Side-chain swaps in a minibinder against RlmJ

The starting design is a 67-residue minibinder that slots its single strand between two strands of its target, with helices and loops resting on either side. The target is a portion of RlmJ, the 23S rRNA (adenine(2030)-N(6))-methyltransferase of Gammaproteobacteria. All structures and outcomes here are computed predictions, untested by experiment.

Target sequence: RRVAVHQGDGWLLPRAYLPAPEKRAVLLIDPPFEQADELQRCVAALDEAIGRMRQTVVVIWYPIKDERQLKRFYQALERSVAPKLLRAEL

Starting design: GPTIRLPVDLDDPDDVRRYAQQVAARPVEELGDEGAFGMRHSGSSSPARRRVLLAVVAELVRRLEAR

This is the structural model for those sequences.
Amino acid sequence: RRVAVHQGDGWLLPRAYLPAPEKRAVLLIDPPFEQADELQRCVAALDEAIGRMRQTVVVIWYPIKDERQLKRFYQALERSVAPKLLRAEL
Amino acid sequence: GPTIRLPVDLDDPDDVRRYAQQVAARPVEELGDEGAFGMRHSGSSSPARRRVLLAVVAELVRRLEAR
């Protein structure tokens, strides 16, 4: 197949899996969100993943947090290397 | 960017499949094969919500492989 898929329980290190030999990648970041800075660490992992392999869709699974934390997270995403951002609420 | 807000009955497997198909179409159409797709959940990451997440990811992968 032409898509590499990586997911992990806890923190996934992009350097362990990317770049991949496949044409494109999907990386699922699904941390436990037990610490205050984990949303910012998601953005760092996103930047590393896309920096290692440009044809990567990074999926971030994150909780509804207080509005200030979410605003900071969305601002950090806007400043990330990701060329496009899309969100869904479940 | 815009936020996808679609209802889903977490306990109905057919509805979860519908949701995954509808939601995963958006990253394929809007991001192509590069970018970020955030899925935000209310409260805890329950097993039911996680099943929906994985269904969306599986459908996303299927669509990207078809391109």

Binder residues 35 to 42 form backbone hydrogen bonds with target Thr56 to Ile64 along one edge and Lys84 to Leu90 along the other. Each variant is made from, and compared with, the best design so far, called the incumbent. Swaps always refer to the binder.

What does His41Arg do at the end of the strand?

Result: It is predicted to be tolerated, and the incumbent stays. Arginine still lies against target Trp61 and Pro63, which may explain why losing a backbone hydrogen bond to Ile64 matters little.

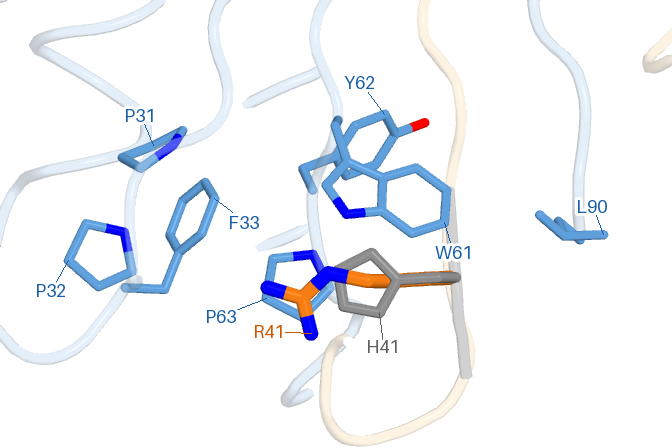
His41Arg, with the old side chain gray, the new one orange and target residues, including Trp61 and Pro63, blue. Throughout, dashed lines are the polar contacts of just the one model drawn; some don't hold up in repeat predictions, and the text doesn't count them.

How does Phe37Tyr fare in mid-strand?

Result: It comes out behind in the prediction and is dropped. The backbone pairing survives, but the ring loses contact with target Val59. The added hydroxyl probably suits these nonpolar surroundings poorly.

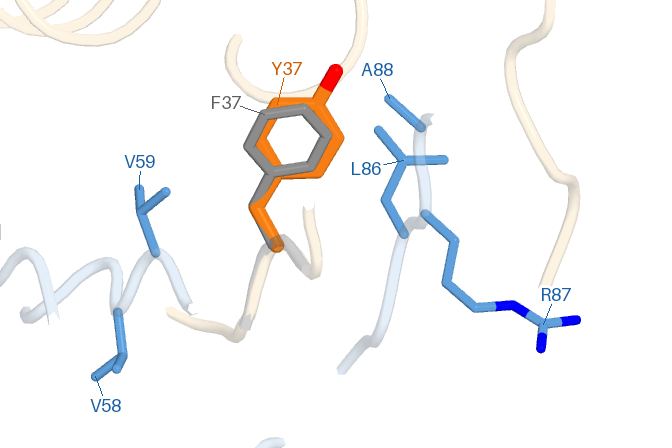
Phe37Tyr beside target Val59, Leu86 and Ala88.

What about Tyr19Arg, in the first helix?

Result: This swap is predicted to destabilize the complex and is set aside. Tyrosine rests on target Leu90, whereas arginine finds no lasting partner. A flexible, charged side chain is likely a poorer cover for leucine than an aromatic ring.

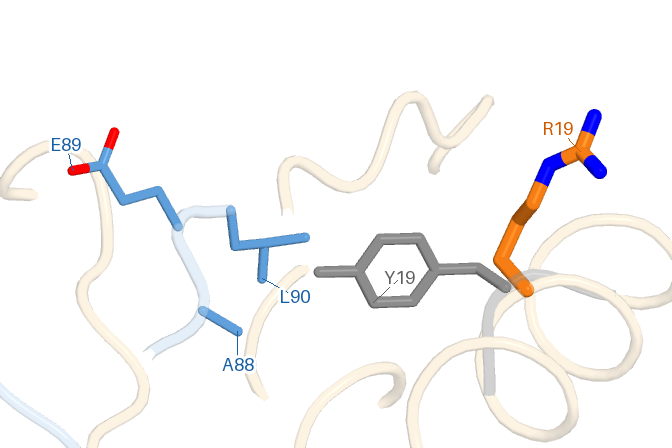
Tyr19Arg near target Glu89 and Leu90.

Does Val8Leu matter in the opening loop?

Result: The prediction is about level, leaving the incumbent in place. Either side chain only grazes target Leu90, so the extra carbon appears to add little.

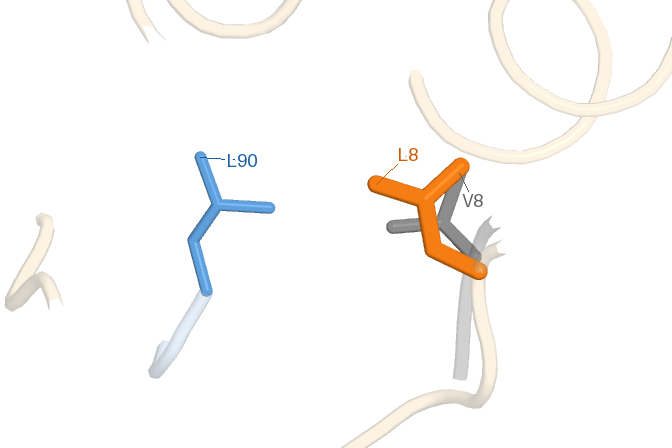
Val8Leu with target Leu90.

What happens with Glu30Leu, in the first helix?

Result: It is predicted to be tolerated but is not adopted. Leucine keeps the backbone hydrogen bond to target Lys84 and adds a nonpolar contact with Leu86. Packing lost elsewhere may offset that gain.

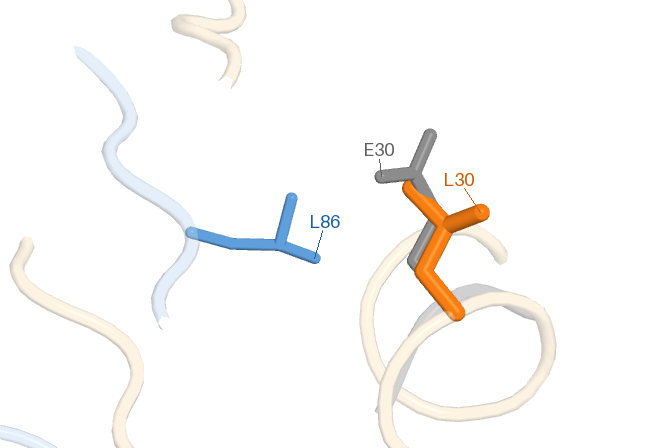
Glu30Leu with target Leu86.

How does Glu34Met/Ala36Val/Phe37Trp fare, around the start of the strand?

Result: The combination is predicted to be damaging and is discarded. Methionine gives up a salt bridge to target Arg54, valine gains contact with target Ala82 and Leu85, and tryptophan loses touch with target Arg87. The backbone pairing holds, and no single swap can be blamed.

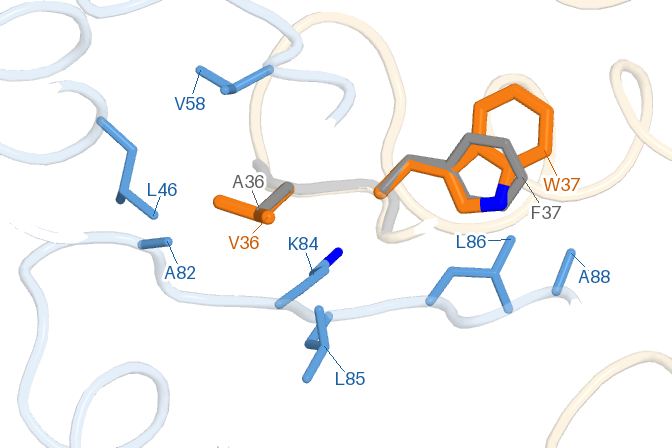
Ala36Val and Phe37Trp among target Leu46, Ala82, Leu85 and Leu86.

What does Arg40Tyr do within the strand?

Result: It comes out about even in the prediction, so the incumbent remains. Arginine forms a salt bridge with target Glu89, lies against Tyr62 and Ile64, and pairs its backbone with Ala88 and Leu90. Tyrosine merely touches target Ala88. The contacts do not explain why such losses are tolerated.

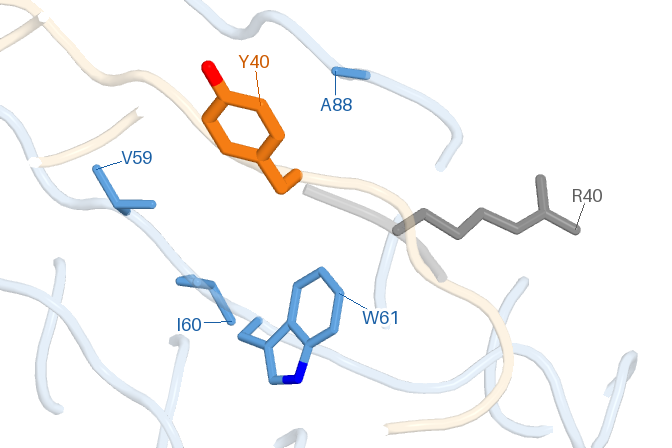
Arg40Tyr near target Trp61 and Ala88, with the old binder laid onto the new pose.

And Gly38Leu, in the middle of the strand?

Result: It is predicted to stabilize the complex and becomes the incumbent. Glycine offers only backbone hydrogen bonds, to target Leu86 and Ala88. Leucine keeps them and reaches target Ile60, Tyr62, Leu77 and Arg87. It seems to fill a largely hydrophobic pocket that glycine, with no side chain, leaves empty.

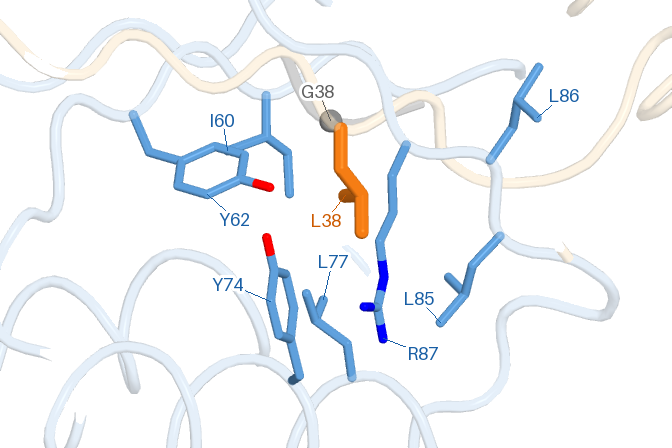
Gly38Leu among target Ile60, Tyr62, Leu77 and Arg87.

What follows from Leu60Asn, in the second helix?

Result: The variant comes out far behind in the prediction and is dropped. Leucine only brushes target Val26, Val57 and Val59, yet with asparagine the binder cannot be placed reliably. A polar amide may be costly beside these valines, or it may disturb the binder's own core.

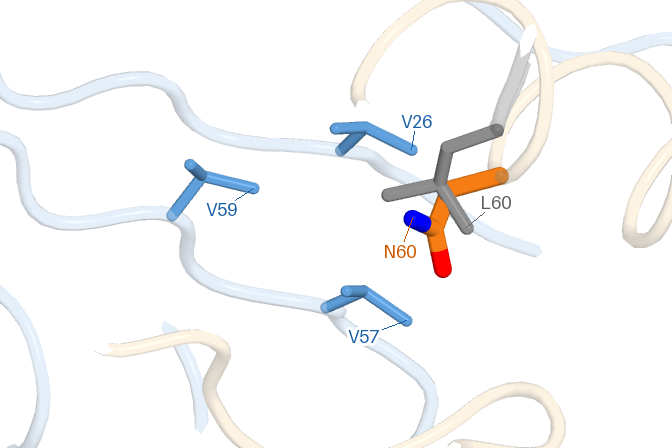
Leu60Asn near target Val26, Val57 and Val59.

How does the pocket respond to Leu38Arg?

Result: The swap is predicted to be severely damaging, so leucine stays. Arginine preserves the backbone pairing but loses target Ile60 and brings its positive charge close to target Arg87. Repulsion and the cost of burying a charge are both plausible causes.

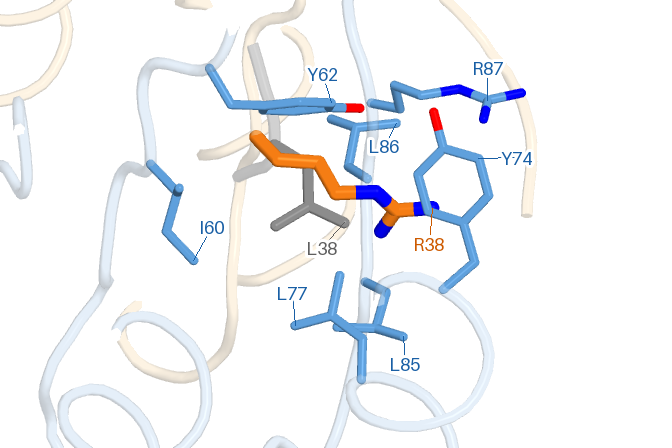
Leu38Arg among target Ile60, Tyr62, Leu77 and Arg87.

What does Phe37Tyr do now that binder Leu38 is next door?

Result: It is predicted to destabilize the complex greatly and is rejected. Phenylalanine nestles against target Val59, Leu86 and Ala88, while the tyrosine variant has no dependable placement. The hydroxyl again looks unwelcome, though the contacts leave the larger penalty unexplained.

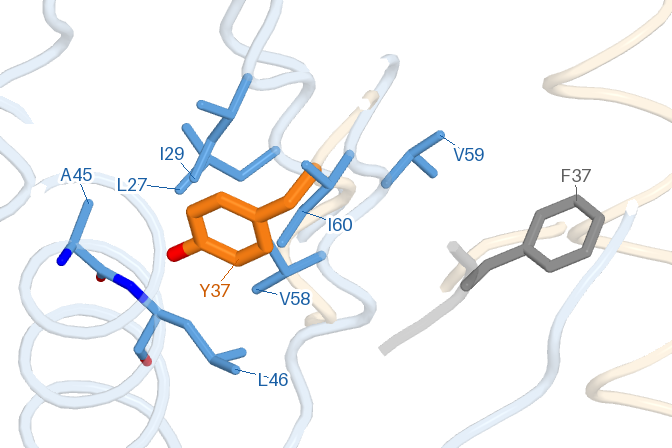
Phe37Tyr near target Val58, Val59 and Ile60, with the variant laid onto the earlier design's pose.

What about Glu34Ser, in the loop entering the strand?

Result: This variant comes out ahead in the prediction and takes over as incumbent. By this stage the glutamate only leans on target Pro83, without its earlier salt bridge. Serine instead hydrogen-bonds to the backbone of target Arg54, suggesting that a short polar group fits here. A new salt bridge between binder Glu65 and target Arg1 may also contribute.

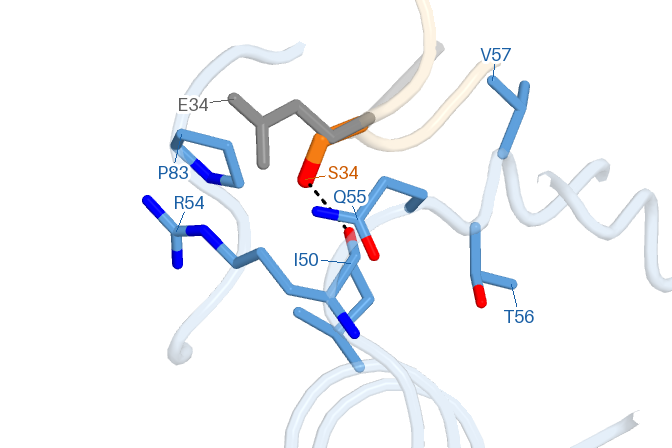
Glu34Ser beside target Arg54, Gln55 and Pro83.

How does His41Arg behave on this incumbent?

Result: Once more it is predicted to be tolerated, and it is not kept. Arginine covers target Trp61, Tyr62 and Pro63 much as histidine does, which apparently suffices despite lost hydrogen bonding, including the backbone link to Ile64.

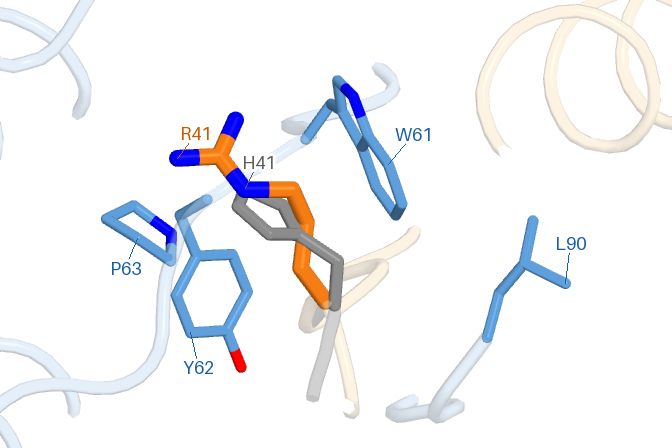
His41Arg beside target Trp61, Tyr62 and Pro63.

Does Arg67Gln matter at the binder's C-terminus?

Result: The prediction hardly moves, and arginine stays. A backbone hydrogen bond to target Arg2 gives way to a glancing contact with target Arg24, suggesting that the chain's tip contributes little.

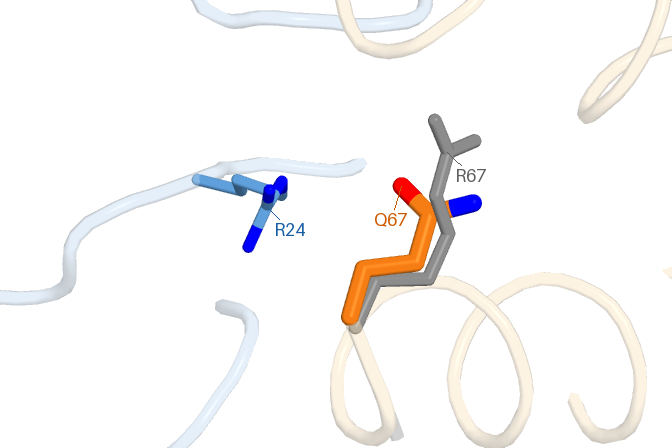
Arg67Gln with target Arg24.

What comes of Pro27Ala/His41Arg/Ser45Asp, spanning the first helix, the strand and the following loop?

Result: The set is predicted to be advantageous and becomes the incumbent. Alanine largely withdraws from target Leu86, while binder Pro2 gains contact with that leucine and pairs with the backbone of target Arg87. Arginine lies along target Trp61, Tyr62 and Pro63. Aspartate keeps serine's hydrogen bond to target Trp61, despite sitting near the like-charged target Asp30. His41Arg alone makes no clear difference, so the gain presumably needs at least one other swap, but the contacts do not settle which.

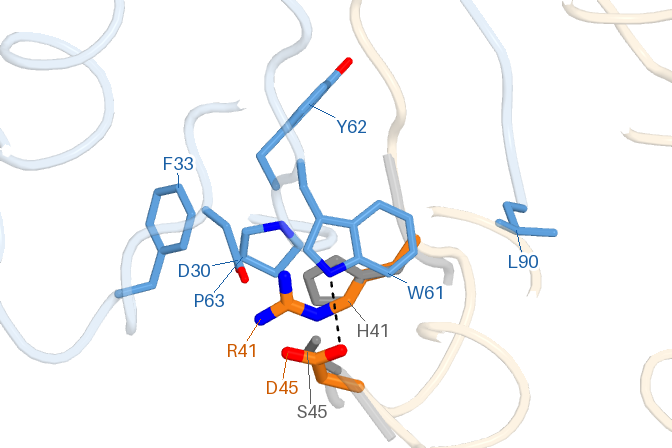
His41Arg and Ser45Asp near target Asp30, Trp61, Tyr62 and Pro63.

How does the strand take Phe37Pro/Met39Gln/Arg41Tyr?

Result: The variant falls far behind in the prediction and is discarded. Proline, lacking an amide hydrogen, loses the backbone bond to target Val58, along with contact with Leu86 and Ala88. Glutamine trades packing against target Val59 and Leu90 for packing and a hydrogen bond at Ala88, and tyrosine restores the backbone link to target Ile64. Interrupted strand pairing is a likely cause, though these swaps are not tested separately.

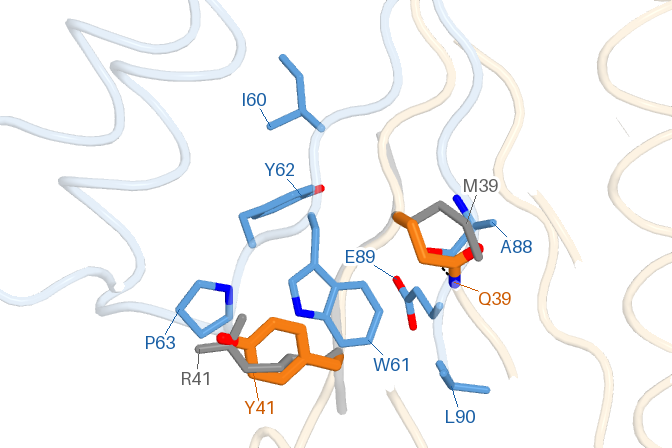
Met39Gln and Arg41Tyr among target Trp61, Tyr62, Pro63 and Ala88.

The best design overall carries Pro27Ala/Glu34Ser/Gly38Leu/His41Arg/Ser45Asp. It comes out far ahead of the start in the prediction, with a confidently modelled interface.

Final design: GPTIRLPVDLDDPDDVRRYAQQVAARAVEELGDSGAFLMRRSGSDSPARRRVLLAVVAELVRRLEAR

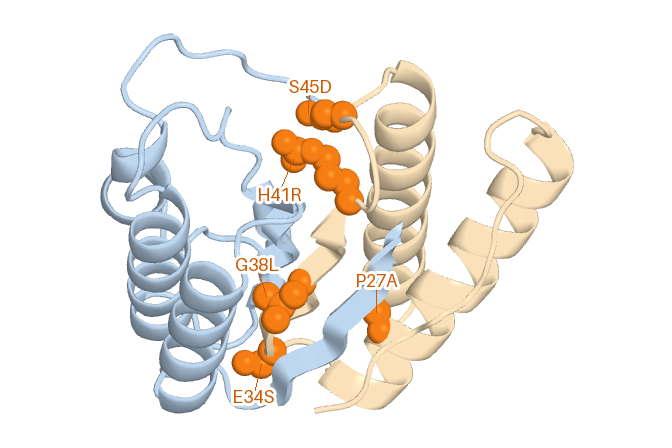
The whole final complex, with the target pale blue, the binder pale orange and side chains that differ from the start as orange spheres.

For this target, the predictions favor a binder strand paired along both edges, with hydrophobic side chains at its center. They prefer phenylalanine at binder position 37, against target Val59, Leu86 and Ala88, and leucine at 38, in the pocket lined by target Ile60, Tyr62 and Leu77. Binder Met39 extends this surface to target Trp61, though it is never varied alone.

Around the strand, they favor keeping binder Tyr19 and Leu60 and placing a small hydrogen-bonding serine at 34. Binder Ala27, Arg41 and Asp45 are supported only as a set, while positions 8, 30, 40 and 67 tolerate the swaps tried. They argue against positive charge at 19 or 38, a ring hydroxyl at 37, a polar amide at 60 and, probably, proline within the paired strand.